Minibinder mutations against Q56419

The site on the target, UniProt protein Q56419, posed a mixed chemical problem. Its leucines, prolines, alanines and phenylalanines lay among acidic side chains and arginines, so a binder had to cover a nonpolar surface while accommodating charges of both signs. Every structure and outcome described here was computed, and none was measured in an assay.

Target sequence: MEGRTLEEVQEEVFKRHGVLVPKKELEDLAKALEEAGLLLTEKVEARLKEEEEKLKRERPMRLAGLSYPEGEREARAFLEAFRASYPGEGEEARVLLMPHLEPSRVPEVYGAALAALEKTPPPERIYLVGVAHRPLKEKAAALPVPFQTPFGPALPDLPALQALDALLPFELFNTPLAFREEHSLELPLFFLKGRFPEARVLPLLVARRSPELGEALKVVLRDFPGLLVLAVDLSHVGPRFGDTPLTRTLAEEARRRDLGFLERLAEGEPEAALAFLGANPTRIDGVEVVASLLPLLRERKGKVLAHRLDLEAPTLSAVGAGTLVL

Starting binder, 108 residues: GDLIERLEELAEEVIRYLKEHGEEELAREIEEQIKDIIEALKSGDTESAIEILTELAETIARVLHRLGWPERLVQKVAWLIYDVARALGMSPEQIYEIAKRFARAIER

Backbone model:
Amino acid sequence: MEGRTLEEVQEEVFKRHGVLVPKKELEDLAKALEEAGLLLTEKVEARLKEEEEKLKRERPMRLAGLSYPEGEREARAFLEAFRASYPGEGEEARVLLMPHLEPSRVPEVYGAALAALEKTPPPERIYLVGVAHRPLKEKAAALPVPFQTPFGPALPDLPALQALDALLPFELFNTPLAFREEHSLELPLFFLKGRFPEARVLPLLVARRSPELGEALKVVLRDFPGLLVLAVDLSHVGPRFGDTPLTRTLAEEARRRDLGFLERLAEGEPEAALAFLGANPTRIDGVEVVASLLPLLRERKGKVLAHRLDLEAPTLSAVGAGTLVL
Amino acid sequence: GDLIERLEELAEEVIRYLKEHGEEELAREIEEQIKDIIEALKSGDTESAIEILTELAETIARVLHRLGWPERLVQKVAWLIYDVARALGMSPEQIYEIAKRFARAIER
């Protein structure tokens, strides 16, 4: 019924099928379909409201048994195996960039993050900044509740979250449902909670560039010191991402782009890192996170510990992942 | 919701906990502060409520640090202080300062 009157529909049915349907019957059908749609909408809305209320109390594990083990003992062995996949030593991090890609696909990249955490004094809190894969009502959001892990609940740092909320020009606690399936927080959190079981967490998502978030976090981090974690993936190339099929040349270009981006971040030059990717939104997952957090990245020097461009042969696509300490 | 009911519930829980740990004078102090906040909320005296809320946050935070208050209770207190501060129309700077004071008192 895309802009057609009932009379036009009636005429087309007659032309195609030789049956004249009375206008009243078409009107009755339209009303019945509308009423059925209203009932379905009401059921969906009621279910979503119920899930939202549950998320206001806690965020349960969604990837246990899929991306990491559900049992605590097996989860600790899993962490040890990932650490072992990276033979290098880490460096102390005040800012850690790590992936949120499926851990089994980039084990040494997560292992490098664990190596950095070994050199990092246990923080009182972790600012975990992921990428929103579902729409947010604002540019950024937080969910100030315990996140369940195999190592016990990761407790929220409520005073720091409340201080952050107070400084922002929008409500920070704005889209609980966006956290329900958000792997960009859950996957890094498994590694962080396993290594720092007593640290509280600020679970944050960025949907779009928010300079206000970076300025507010700079103030909050001064008074509430902690580890800042950017849980971001890098290049996304190939047909799974709306691109041409991956070739050896395109893979090498993606790898160079990822490393050039990371190296400029490691030099304390986040604006140069963004400019290196060009004027348009890049195929790099975490651009909005980096662009939001510029005040926290400027003049902070560090080191790239690991990188992998994870090749997806069946889809002719790839995703980059890296570990950077600042 | 009903901030007064939440304040009354918190008062009962905090006072009971303090008395069980031999802190009757502090329990009386907190009980009086909560009563005064409730009265200020009912009368619309926001300036008095803000002053009392600030003092209450620090007092409760000192107790949390000293006695090792259960994390569930810490979270309940943190949310109530925040919700009351917003309901009173405190400025962003005032709310930030209360959150900072609470956190630092817990850490000390």

The binder met the target through helices 4 and 5. On helix 4, W79 lay against target P144, L158 and F173, while Y82 and R86 engaged target D165. On helix 5, Y96 sat among target A163, L167, V219 and V220, while K100 and R104 paired with target D223. Each mutant was made from, and compared with, the best design at that point, called the parent sequence.

1. A78->F/Y96->K/A103->I merited a look because it was predicted to impair binding severely. Binder Y96 had combined nonpolar packing with hydrogen bonds to target D223 and the V219 backbone. Binder A78 had rested on target L158, and binder A103 on target P159 and F224. The mutant could not be placed reliably, so its contacts were unknown. Lysine probably suited the tyrosine's nonpolar surroundings poorly, and larger side chains may have crowded the alanine sites, but these effects were not separated.

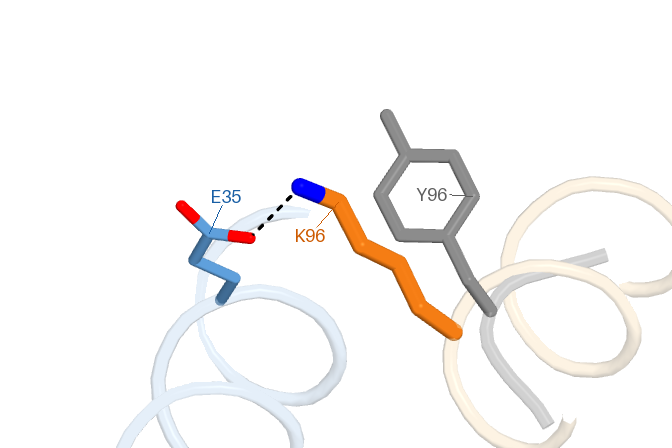
Y96->K near target E35, with the old binder laid onto the new pose, the old side chain in gray, the new one in orange and the target residue in blue. In every panel, a dashed line is a polar contact in that particular model; the discussion ignores those that don't recur across predictions.

2. For E71->K/K100->H/F102->M, the computed verdict was strongly detrimental. Binder E71 had formed a salt bridge with target R200, binder K100 had formed one with target D223, and binder F102 had only grazed target P159. Again no trustworthy binding arrangement emerged. Reversing one charge and largely removing another plausibly broke both pairings, although no single mutation could be blamed.

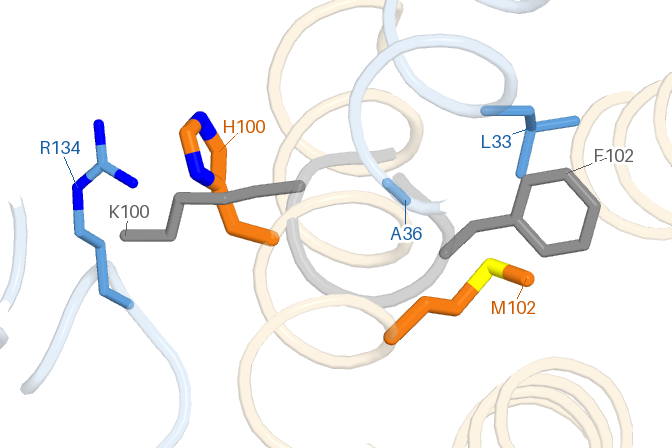
K100->H and F102->M, with the old binder laid onto the new pose and target L33, A36 and R134 drawn.

3. The binder was altered by W69->A/R72->E/Y82->M, and its predicted grip loosened. Binder positions 69 and 72 had no lasting contact with the target before or after. Binder Y82 had packed against target Q162 and D165 and hydrogen-bonded to D165, whereas methionine, lacking a hydroxyl, kept only the Q162 contact. Binder A78 also lost its hold on target L158 and Q162, and binder R86 its bridge to target E171, though binder Q75 reached target P156. The tyrosine may therefore have helped seat helix 4.

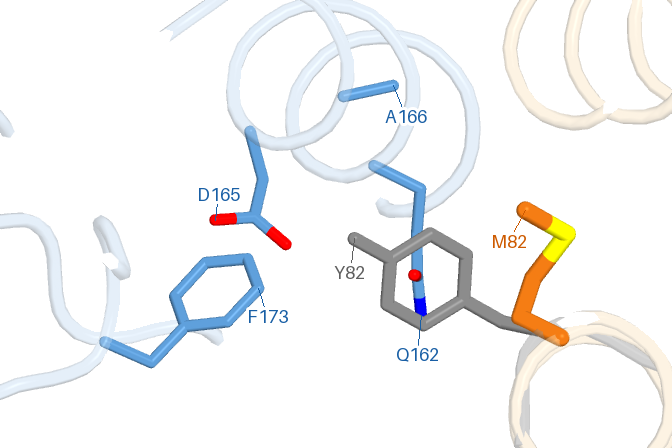
Y82->M with target Q162, D165, A166 and F173.

4. W69->A/R72->E/D83->Y was, by prediction, a large improvement, and it became the parent sequence. None of these positions touched the target consistently in either form, so the contacts did not explain the gain. Because mutant 3 had shared W69->A/R72->E, its setback now pointed more toward the loss of binder Y82.

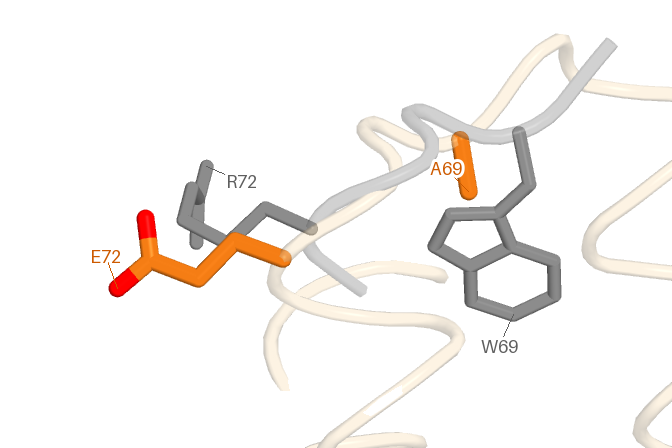
W69->A and R72->E, with no target residue close enough to draw.

5. Y83->D/I95->F drew attention because it greatly weakened modelled binding. Binder position 83 remained out of contact, and F95 packed against target A166 as the isoleucine had. Elsewhere, binder Y82 gained target F173, but binder E71, R86 and A99 lost contacts with target L155, E171 and P159, respectively. The bulkier ring may have shifted the helices, though this mutant alone could not exclude a cost from the reversion at 83.

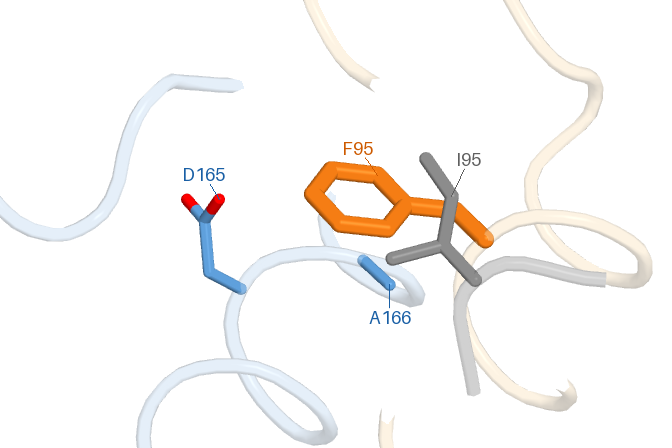
I95->F with target D165 and A166.

6. The computed verdict on Y83->D/R86->K/E93->R was slightly beneficial, and all three mutations were carried forward. Binder R86 had bridged target D165 and E171, while lysine paired with D165 alone. Binder positions 83 and 93 stayed clear of the target, leaving the small gain unexplained. Since Y83 could be given up here, I95->F became the likelier source of the loss in mutant 5.

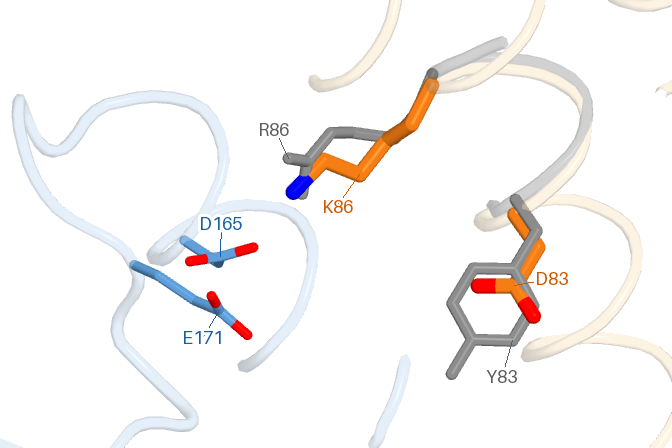
R86->K and Y83->D with target D165 and E171.

7. With K86->R/R93->E/I95->L, the binder's modelled grip probably loosened, and the parent sequence was kept. The salt bridge from binder K86 to target D165 gave way to glancing arginine contacts with D165 and E171, and binder position 93 remained uninvolved. Binder L95 only brushed target A166, where isoleucine had packed, although binder A99 gained target Q162. The branching of isoleucine may have fitted this spot better, but the result was uncertain and the mutation was not isolated.

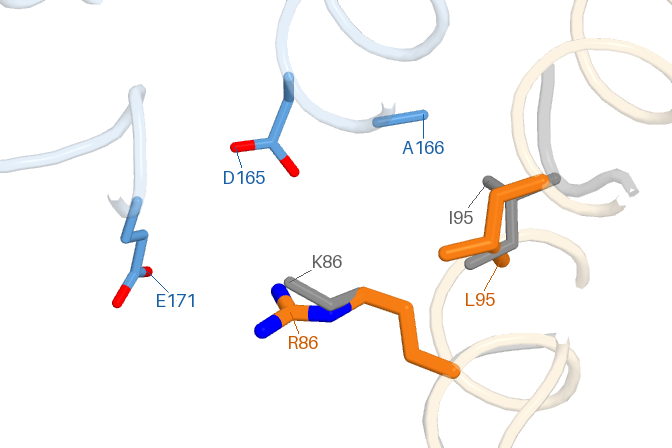
K86->R and I95->L with target D165, A166 and E171.

8. K86->R/R93->E/I98->F was predicted to be a major setback. Binder R86 bridged both target D165 and E171, where lysine had reached only D165, and binder positions 93 and 98 made no persistent contact before or after. The interface thus offered no explanation. One possibility was that phenylalanine at 98 disturbed the binder's own packing behind helix 5.

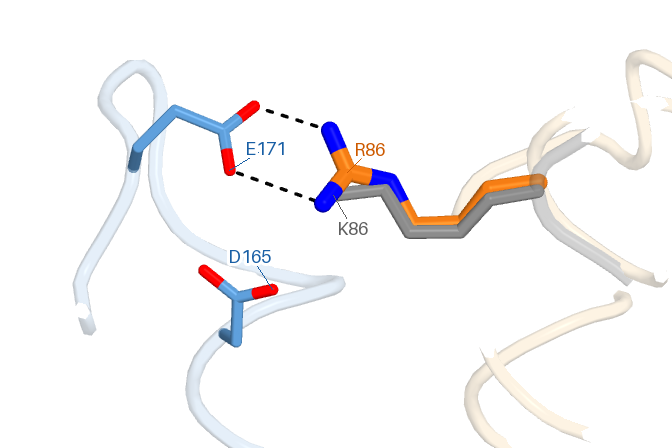
K86->R with target D165 and E171.

9. K86->R/R93->E/E107->W merited a look because it slightly improved predicted binding, and it became the parent sequence. Binder E107 had paired with target R125 and R200 but also lay near the like charge of target E124. Tryptophan instead packed against target P159 and R200 and hydrogen-bonded to target D157. Binder position 86 switched from target D165 to E171, and binder E71, Y96 and F102 picked up target R200, F224 and P159, respectively. Mutants 7 and 8 had carried the same reversions at 86 and 93, which suggested that the third mutation made the difference in each. Here the indole may have helped by covering nonpolar surface and removing a repulsion.

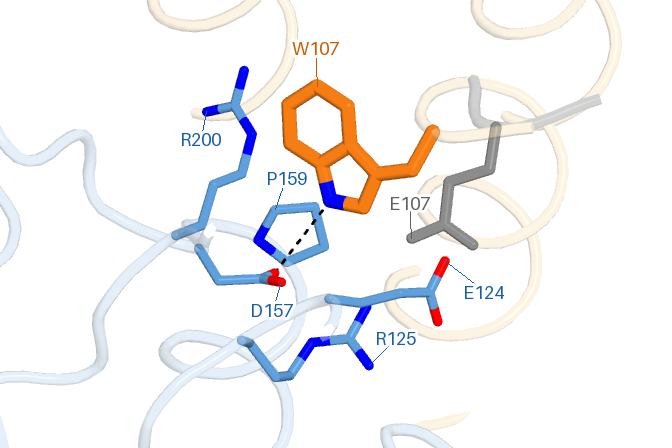
E107->W with target E124, R125, D157, P159 and R200.

10. For K76->Y/W107->E, the computed verdict was detrimental. Binder position 76 had no stable target contact as either residue. Glutamate at 107 traded the tryptophan's packing and hydrogen bond for bridges to target R125 and R200, again beside target E124. The contacts just gained by binder E71, Y96 and F102 disappeared. This fitted a useful role for W107, although K76->Y may have contributed.

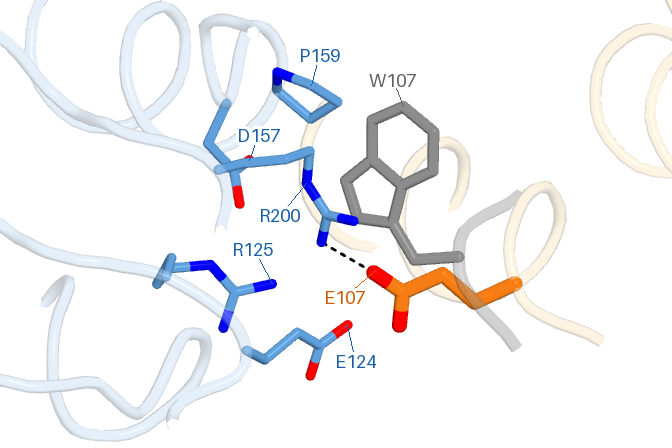
W107->E with target E124, R125, D157, P159 and R200.

11. The binder was altered by V63->L, and its predicted grip stayed about as it was. This helix 3 position did not engage the target in either form. Binder A99 gained target P159 and binder R108 paired with target E124, while binder R86 lost target E171 and binder W107 lost target P159. The extra methylene appeared to be tolerated, but the mutation was not kept.

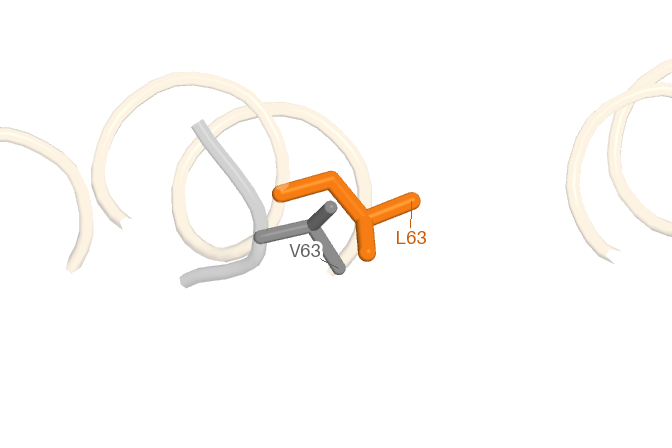
V63->L, with no target residue near enough to show.

12. E93->R was likely a wash for predicted binding, and the parent sequence stood. Neither side chain held a target contact, which probably explained why a charge reversal mattered so little. Binder A99 gained target P159 as binder K100 slipped off target F224. The result made R93 a less likely source of the small gain in mutant 6.

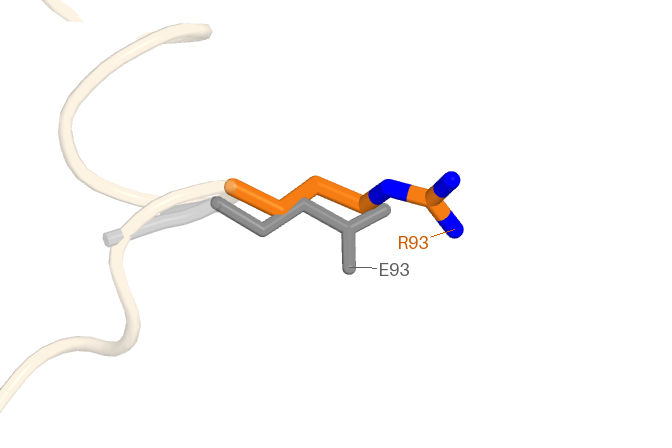
E93->R, with no target residue close enough to draw.

13. A78->S/E97->D/W107->E was of interest because it hardly moved modelled binding. Binder S78 gave up packing against target L158 but added a hydrogen bond to target Q162, and binder position 97 stayed out of contact. Binder E107 again exchanged the tryptophan's contacts for bridges to target R125 and R200. Either the accompanying mutations compensated, or the advantage of W107 was small and K76->Y had caused part of the loss in mutant 10. Nothing was carried forward.

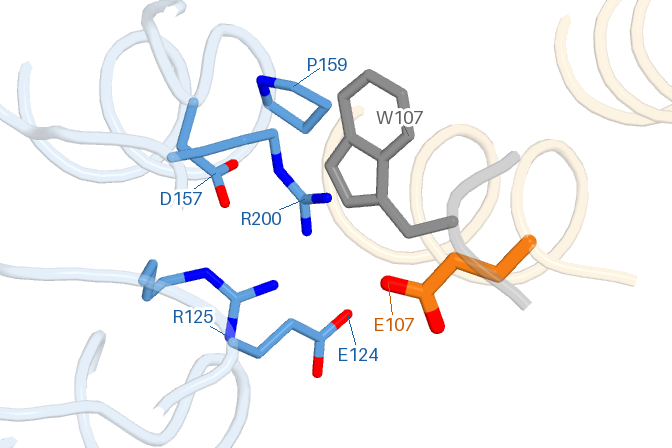
W107->E among target E124, R125, D157, P159 and R200.

14. The computed verdict on A78->S/A87->R/A99->S was inconsequential, and the parent sequence was retained. This time binder S78 kept its packing against target L158 while hydrogen-bonding to target Q162. Binder S99 lay against target A163 as alanine had, and binder position 87 remained off the interface. Binder Y82 lost a hydrogen bond to the target Q162 backbone, and binder W107 lost target P159, at no evident cost. Serine was presumably small enough for both alanine sites.

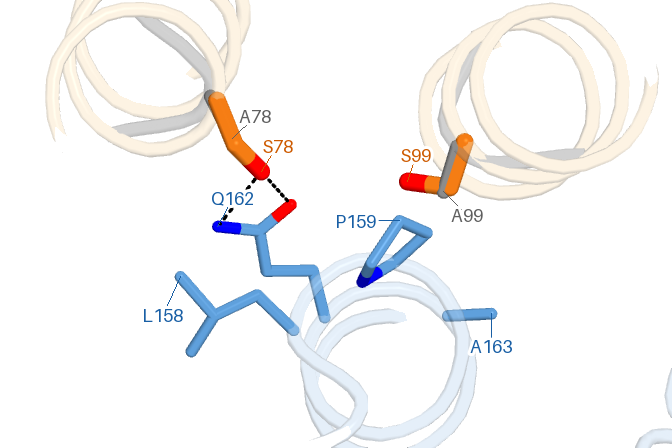
A99->S and A78->S with target L158, P159, Q162 and A163.

The best design overall was mutant 9, which differed from the start by W69->A/R72->E/E107->W. It was predicted to bind far better than the starting binder, with a confidently modelled interface.

Final sequence: GDLIERLEELAEEVIRYLKEHGEEELAREIEEQIKDIIEALKSGDTESAIEILTELAETIARVLHRLGAPEELVQKVAWLIYDVARALGMSPEQIYEIAKRFARAIWR

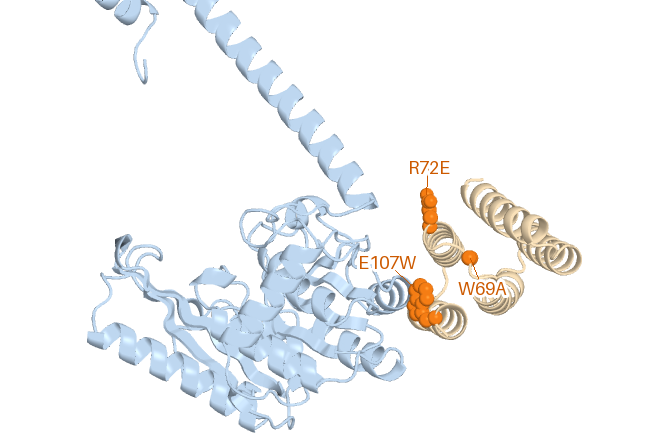
The final complex, with the target in pale blue, the binder in pale orange and the side chains that differ from the start as orange spheres.

The predictions favored a binder that laid aromatic side chains from helices 4 and 5 across the target's nonpolar patches. Binder W79, which was never varied, covered target P144, L158 and F173. Tyrosines at binder 82 and 96 combined packing with hydrogen bonds to target D165 and D223, respectively. Around them, the favored design kept complementary charges: binder E71 by target R200, a base at binder 86 by target D165 or E171, and binder K100 and R104 by target D223. Tryptophan at binder 107 offered at most a modest predicted edge over glutamate. Binder A69 and E72 arrived with the largest gain, although they made no lasting target contact and were never tested alone.

The predictions also favored isoleucine at binder 95 and 98 and small residues at 78, 99 and 103, with serine tolerated at 78 and 99. The changes to avoid, each seen only alongside other mutations, were added bulk at binder 78, 95, 98 or 103, replacement of Y82 or Y96, and loss of the matching charges at 71 and 100.